# Tuning a minibinder against a Lentilactobacillus flavodoxin-like protein

The starting design is a three-helix minibinder of 91 residues, set against a flavodoxin-like domain-containing protein from Lentilactobacillus. Its second helix makes most of the contacts, flanked by the first and a little of the third.

Target: MTDKTDVLVVYFSMTGNTKRAAEEIALKVKGDIVRLTPKVPYPDDYSKLSEVAKQQLDQHQLPELANDHIDLSPYNVVFIGYPAWWAQPSMLLHTFFKQEHFDGQEVIPFMTSVSSKVEESLPVVEKLLQGDVELLDGITANSNDQIDSFLKEEGLIR

Starting design: MEEEEENVEFLRELFDRVKESLKNFEKAIEKNKGNKKEIYDDVMELDSFYALFAKDFKELKEIDPELAKEFTDDVDELAKVLKQGRYFLKK

Folding the sequences together gives this model.
Amino acid sequence: MTDKTDVLVVYFSMTGNTKRAAEEIALKVKGDIVRLTPKVPYPDDYSKLSEVAKQQLDQHQLPELANDHIDLSPYNVVFIGYPAWWAQPSMLLHTFFKQEHFDGQEVIPFMTSVSSKVEESLPVVEKLLQGDVELLDGITANSNDQIDSFLKEEGLIR
Amino acid sequence: MEEEEENVEFLRELFDRVKESLKNFEKAIEKNKGNKKEIYDDVMELDSFYALFAKDFKELKEIDPELAKEFTDDVDELAKVLKQGRYFLKK
Repeated sequence: MTDKTDVLVVYFSMTGNTKRAAEEIALKVKGDIVRLTPKVPYPDDYSKLSEVAKQQLDQHQLPELANDHIDLSPYNVVFIGYPAWWAQPSMLLHTFFKQEHFDGQEVIPFMTSVSSKVEESLPVVEKLLQGDVELLDGITANSNDQIDSFLKEEGLIR
Repeated sequence: MEEEEENVEFLRELFDRVKESLKNFEKAIEKNKGNKKEIYDDVMELDSFYALFAKDFKELKEIDPELAKEFTDDVDELAKVLKQGRYFLKK
């Protein structure tokens, strides 16, 4: 019982960028980490991947998660990470937000991108969060410096 | 008049973001020559910028073709870099 964390890092990553950011955050905050996986895998071919992702967004299709239910009640802080697919969480994240119960957590989005900033995604994230939660400004998590600066500012690391 | 100036300013700001994205994308290609899947998210972000920009640029060409000329080289450069990125991903 001595090493139970109250921080969870949840993320989706098709590639390595968001995964690396999630692992860095989890390491520094000594948090648990969960990768969201679609029940039906995204295609390996880029052209097919982009068509599926765009179709899901345009038609508001909620792909199923392969993950079991994630009990958020042990956690006070939940980081939620995603790549900048149309400057918002991919539709797999929408499934996660719909299925899981947030009650009393601080939610910290983080987004990896070539130039988009996490602030662009906040209106979408805010609409997806329901109940008594606090949405923080989040992290444009493209470098360890950006991650470190946010974590220090929020008092989550020294 | 004021609305037209705001639309042009929006397009210029969008182009500045696109140009920065292209520089970052070129660095990502260089860094990930051995693992092309590492740039899938980057290409998808650029594809979404291009789709948004192409729509707004087409509308500008219909309304004010002289002003639209200011962006023609930038549109061509974006399309060229995206083709280069897609070619890098194609195998």

Binder Met44 lies among target Tyr46, Trp85 and Trp86, while binder Glu45 hydrogen-bonds to the target loop running from Val114 to Ser116. Every structure and binding outcome here is computed, not measured. Each round changes the running best, initially this design.

## Round 1: S48Y

Is S48Y likely to make the binder stickier toward the target?

Prediction: Yes, likely stickier. Binder Ser48, in the second helix, rests against target Trp86, and tyrosine keeps that partner. Its ring plausibly covers more of the tryptophan, although binder Met44 loses touch with target Ala53. S48Y enters the running best.

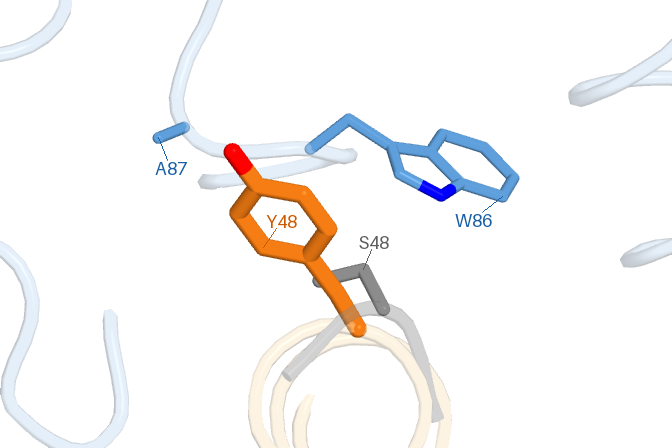
S48Y beside target Trp86 and Ala87, with the old side chain gray, the new one orange and target residues blue. In every panel, a dashed line is a polar contact in that particular model; the description keeps to bonds found in a majority of the models.

## Round 2: S21K and M44L

Should the variant with S21K and M44L bind worse than the running best?

Prediction: Yes, worse. In the first helix, binder Ser21 hydrogen-bonds to target Ser115; lysine instead reaches target Ser116 and Glu120. Binder Leu44 keeps methionine's partners, but the pose shifts, and binder Lys37 and Tyr40 lose their links to target Asp44. Those losses may outweigh the gains. Neither change is kept.

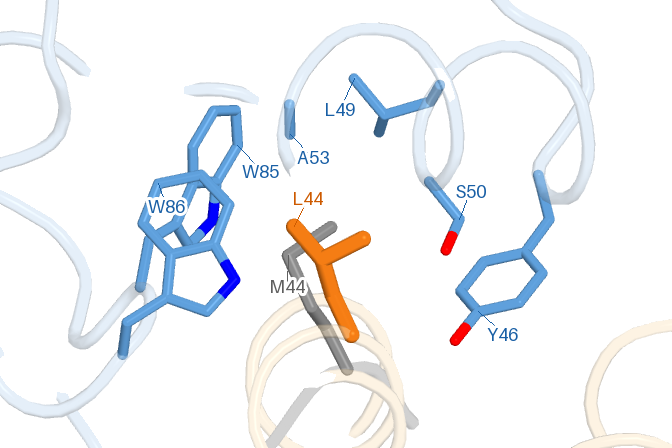
M44L among target Tyr46, Leu49, Trp85 and Trp86.

## Round 3: E38I

If we swap in E38I, does the binder hold onto the target any differently?

Prediction: Yes, it loses hold. Binder Glu38, in the second helix, forms a salt bridge with target Arg20. Uncharged isoleucine only grazes target Thr15 and Asn17, probably a poor trade on this polar patch. Glutamate stays.

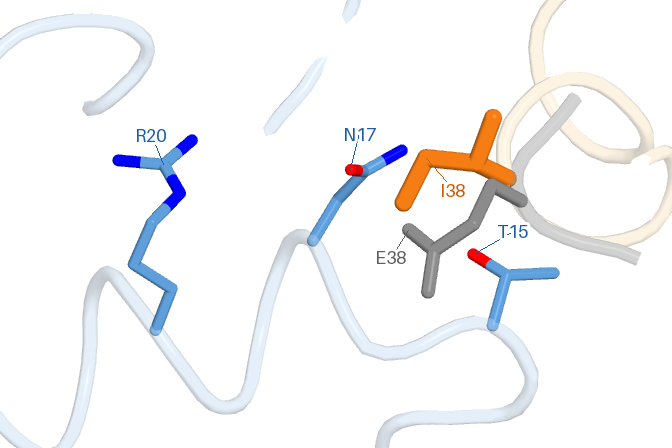
E38I near target Thr15, Asn17 and Arg20.

## Round 4: Y48L

Is Y48L likely to make the binder stickier?

Prediction: No, likely far less sticky. Binder Tyr48 lies against target Trp86, but with leucine no reliable pose emerges, so there are no new contacts to read. Since even serine allows a pose, leucine's branched shape may be the trouble. Tyrosine stays.

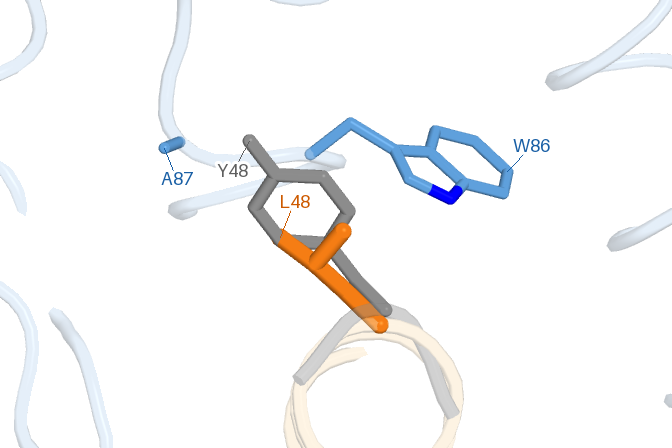
Y48L beside target Trp86 and Ala87.

## Round 5: Y40F and L89V

Should the variant with Y40F and L89V bind worse than the running best?

Prediction: No, it should bind better. Binder Phe40 gives up tyrosine's hydrogen bond to the backbone of target Asp44, but keeps its packing and adds target Asp45, suggesting that the ring matters more than the hydroxyl. In the third helix, binder Val89 touches target Tyr46 as leucine does. Binder Glu20 also gains a salt bridge to target Lys117. Both changes carry forward, with the credit undivided.

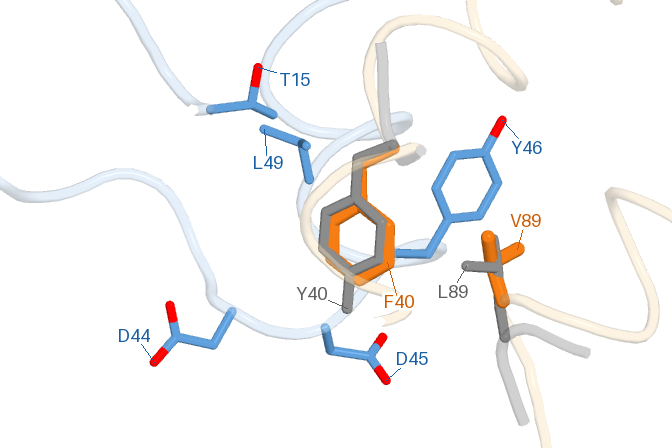
Y40F and L89V around target Asp44, Asp45, Tyr46 and Leu49.

## Round 6: F25Y and E45Q

With F25Y and E45Q swapped in, does the binder hold on any differently?

Prediction: Yes, it loses much of its hold. Binder Tyr25 meets target Val114 just as phenylalanine does. Binder Gln45 keeps glutamate's hydrogen bond to target Ser116 but loses those to the backbone of target Trp86 and Ala87. Backbone NH groups suit a negative charge, which may explain the drop, though binder Asn24 also lets go of target Val114. Both changes are discarded.

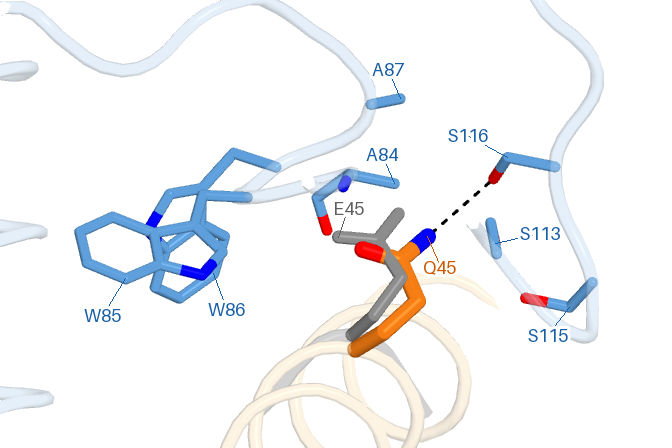
E45Q among target Ala84, Trp86, Ala87 and Ser116.

## Round 7: E38M and D47W

Are E38M and D47W likely to make the binder stickier?

Prediction: No, likely far less sticky. In the running best, binder Glu38 hydrogen-bonds to the backbone of target Gly16; methionine merely brushes nearby residues. Binder Trp47 packs against and hydrogen-bonds to target Tyr46, which aspartate hardly reaches, but binder Met44 loses its backbone bond to that tyrosine. Either change could be costly, and neither stays.

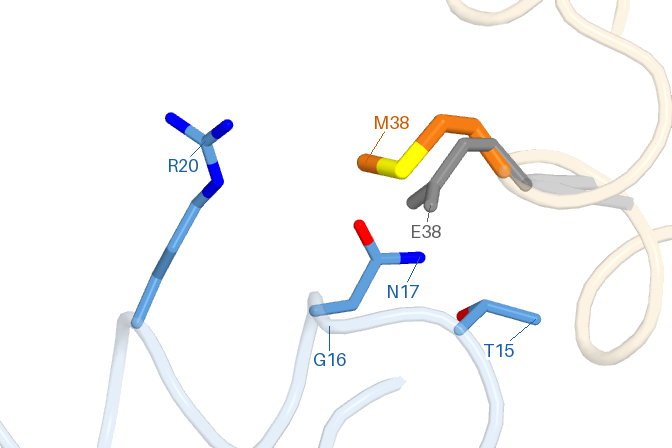
E38M near target Thr15, Gly16, Asn17 and Arg20.

## Round 8: E38D and E45L

Should the variant with E38D and E45L bind worse than the running best?

Prediction: Yes, worse. Binder Asp38 keeps the bond to target Gly16 and adds one to target Thr15. Binder Leu45 only leans on target Ser115, giving up all of glutamate's hydrogen bonds. A hydrocarbon in this polar site is the likelier culprit, though the pairing leaves that open. The running best stands.

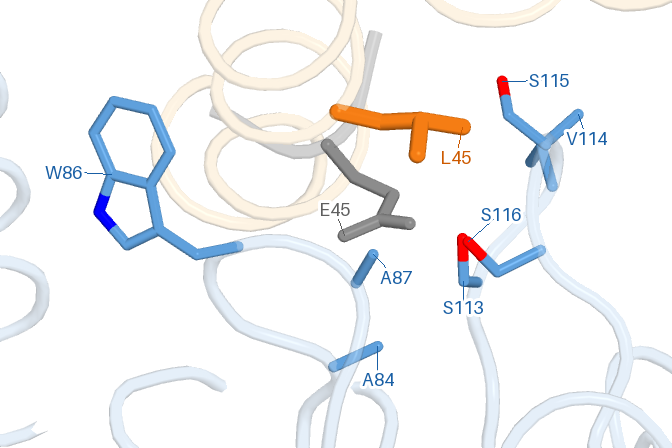
E45L among target Ala84, Trp86, Ser115 and Ser116.

## Round 9: S21A and L46Y

If we swap in S21A and L46Y, does the binder hold on any differently?

Prediction: Yes, it loses hold. Binder Ser21 sits against target Ser115, which alanine scarcely reaches. Binder Leu46 skims the same loop, while tyrosine finds no lasting contact. The salt bridge from binder Glu20 to target Lys117 also disappears, so a looser fit along this loop may be responsible. Both changes are dropped.

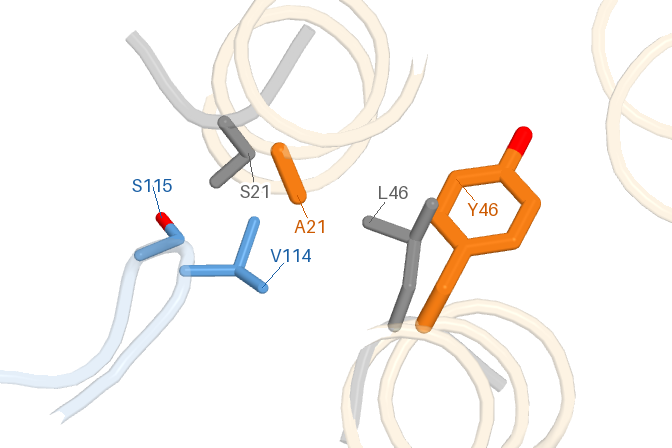
S21A and L46Y near target Val114 and Ser115.

## Round 10: V43I and M44V

Are V43I and M44V likely to make the binder stickier?

Prediction: No, likely far less sticky. Binder Val43 and Met44 both press on target Tyr46, and the methionine extends to target Trp85 and Trp86. The variant has no dependable pose. Valine may be too short for this aromatic pocket, though isoleucine could also crowd it. Neither is kept.

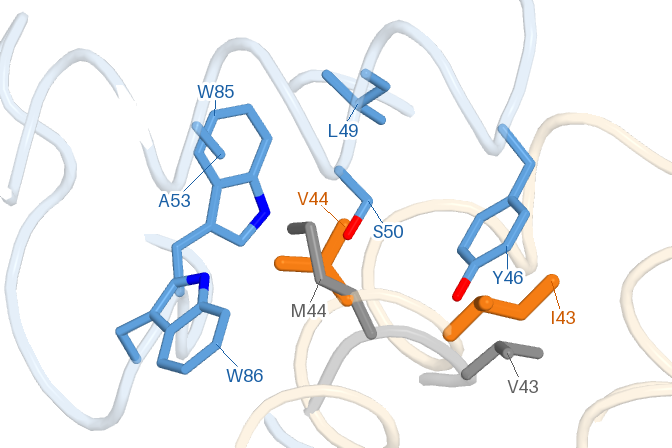
V43I and M44V by target Tyr46, Trp85 and Trp86.

## Round 11: E38L and E45Y

Should the variant with E38L and E45Y bind worse than the running best?

Prediction: Yes, far worse. Binder Glu38 and Glu45 both hydrogen-bond to target backbone, and with both replaced no trustworthy pose is found. The lost charges or tyrosine's bulk might be responsible, but there are no contacts to tell us. Both glutamates stay for now.

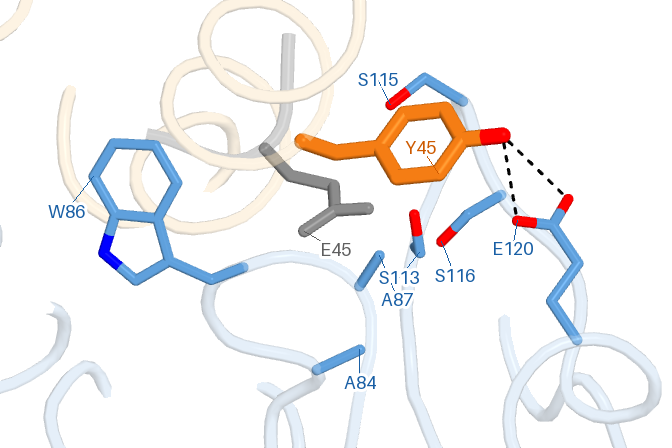
E45Y near target Ala84, Trp86, Ser115 and Ser116.

## Round 12: K31S and E45D

With K31S and E45D swapped in, does the binder hold on any differently?

Prediction: Yes, it holds on better. Binder Lys31, in the first helix, lies near the like-charged target Arg20; serine removes that charge and makes no stable contact. Binder Asp45 trades glutamate's backbone bonds at target Trp86 and Ala87 for ones at target Val114, Ser115 and Ser116, much like the starting arrangement. Binder Asp42 gains a hydrogen bond to target Asn17. Less repulsion and a snugger acid may both help, and both changes carry forward.

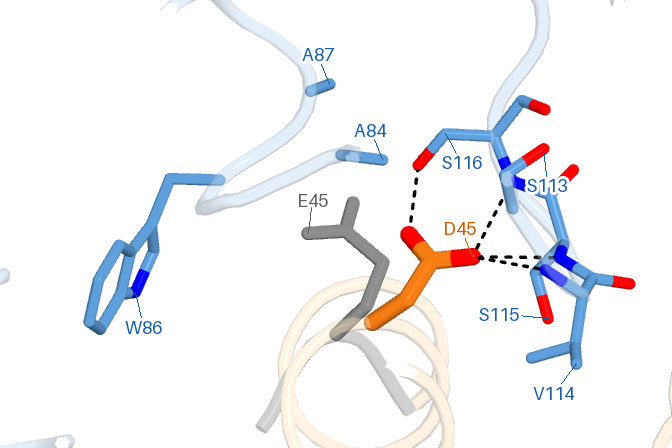
E45D beside target Ser113, Val114, Ser115 and Ser116.

## Round 13: S21R and Y87K

Are S21R and Y87K likely to make the binder stickier?

Prediction: No, likely far less sticky. Binder Arg21 lies against target Val114 and Ser115 without serine's hydrogen bond to the latter. Binder position 87, in the third helix, has no consistent contact either way. Binder Asn24 loses target Val114 and binder Glu20 loses target Lys117, suggesting that the first helix is unsettled. Neither change stays.

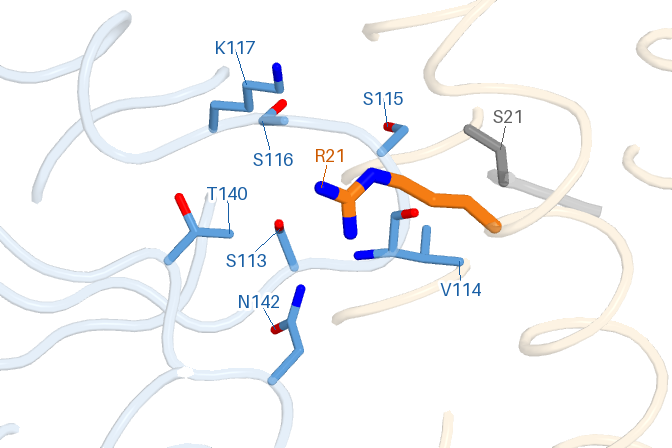
S21R near target Val114, Ser115 and Lys117.

## Round 14: R17I and D41E

Should the variant with R17I and D41E bind worse than the running best?

Prediction: Yes, far worse. Binder Arg17, in the first helix, forms a salt bridge with target Glu120 and bonds to the backbone of target Ser115; isoleucine does neither. Binder Glu41 retains aspartate's hydrogen bonds to target Thr15 and Trp85. The contacts point toward the lost arginine, though neither change is tested alone. Both are set aside.

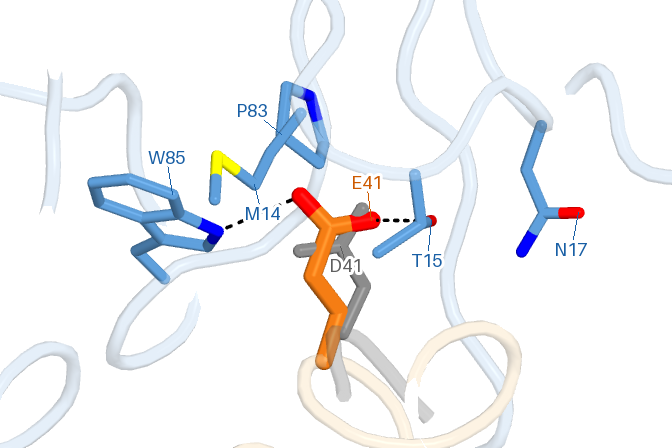
D41E among target Met14, Thr15, Pro83 and Trp85.

## Round 15: S21R

If we swap in S21R alone, does the binder hold on any differently?

Prediction: Yes, it loses much of its hold, so Y87K is not needed for such a drop. Arginine touches target Val114, but serine's bond to target Ser115 is gone, and binder Asp45 stops packing against target Ala84 and Ser113. A long, positive side chain probably fits poorly beside this loop. Serine stays.

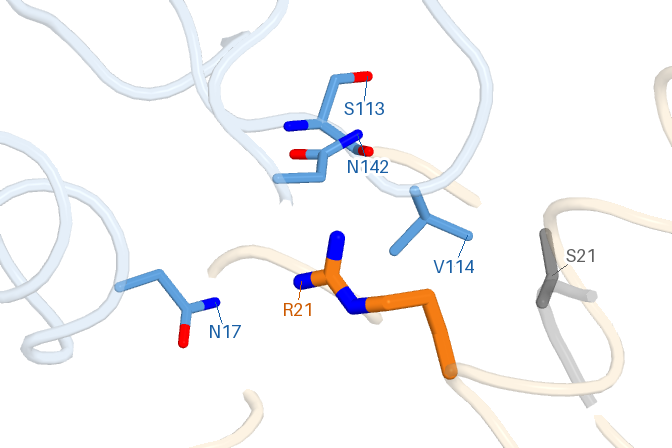
S21R near target Ser113 and Val114, with the old binder laid onto the new pose.

## Round 16: K37F and M44F

Are K37F and M44F likely to make the binder stickier?

Prediction: No, likely far less sticky. Binder Phe37 touches target Thr15 and Asp44 but cannot reproduce lysine's salt bridge to the aspartate. Binder Phe44 keeps methionine's partners and adds target Ser50, yet the pose shifts. The missing charge or the rigid ring could be responsible. Neither is kept.

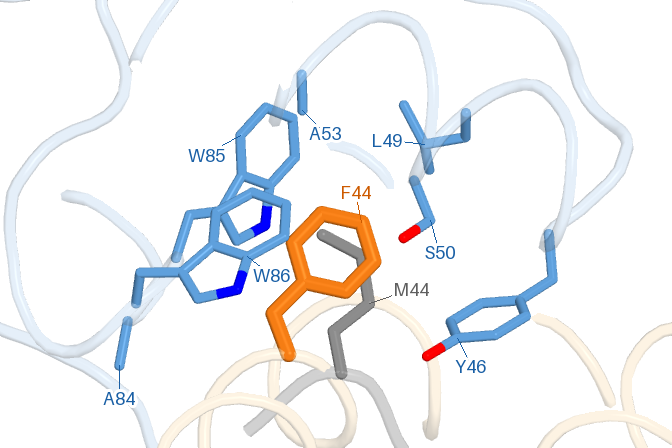
M44F among target Tyr46, Leu49, Trp85 and Trp86.

## What this target wants

The best design comes from round 12 and carries K31S, Y40F, E45D, S48Y and L89V. It is predicted to bind far better than the start, with a confidently modelled interface.

Final design: MEEEEENVEFLRELFDRVKESLKNFEKAIESNKGNKKEIFDDVMDLDYFYALFAKDFKELKEIDPELAKEFTDDVDELAKVLKQGRYFVKK

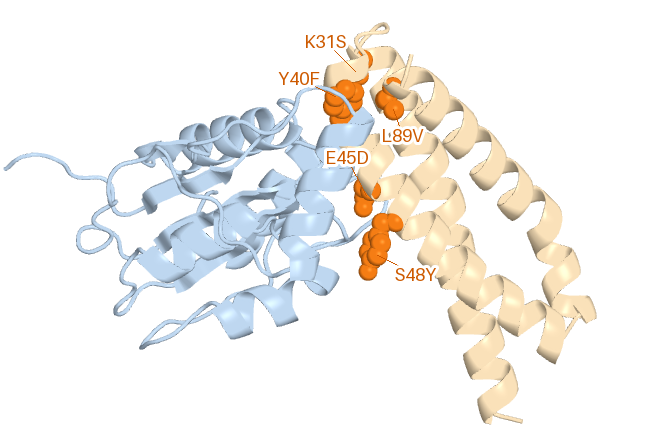
The final complex, with the target pale blue, the binder pale orange and side chains that differ from the start as orange spheres.

The predictions favor a second helix that covers the target's aromatic residues. Binder Phe40, Val43 and Met44 gather around target Tyr46, helped by binder Val89 from the third helix, and binder Tyr48 lies on target Trp86. Flexible methionine looks preferable at binder position 44, although its replacements all come with another change.

They also favor acids facing the target's polar loops: binder Asp45 at the backbone of target Val114 to Ser116, and binder Asp41 at target Thr15 and Trp85. Around these, binder Arg17, Glu20 and Lys37 pair with opposite charges, binder Asn24 bonds to target Val114, and small, polar binder Ser21 meets target Ser115.

On the binder, the clearest things to avoid are arginine at 21, isoleucine at 38 and leucine at 48, each predicted to weaken binding by itself. Paired changes also argue, less firmly, against an uncharged residue at 45, removing the positive charge at 17 or 37, and placing one near target Arg20.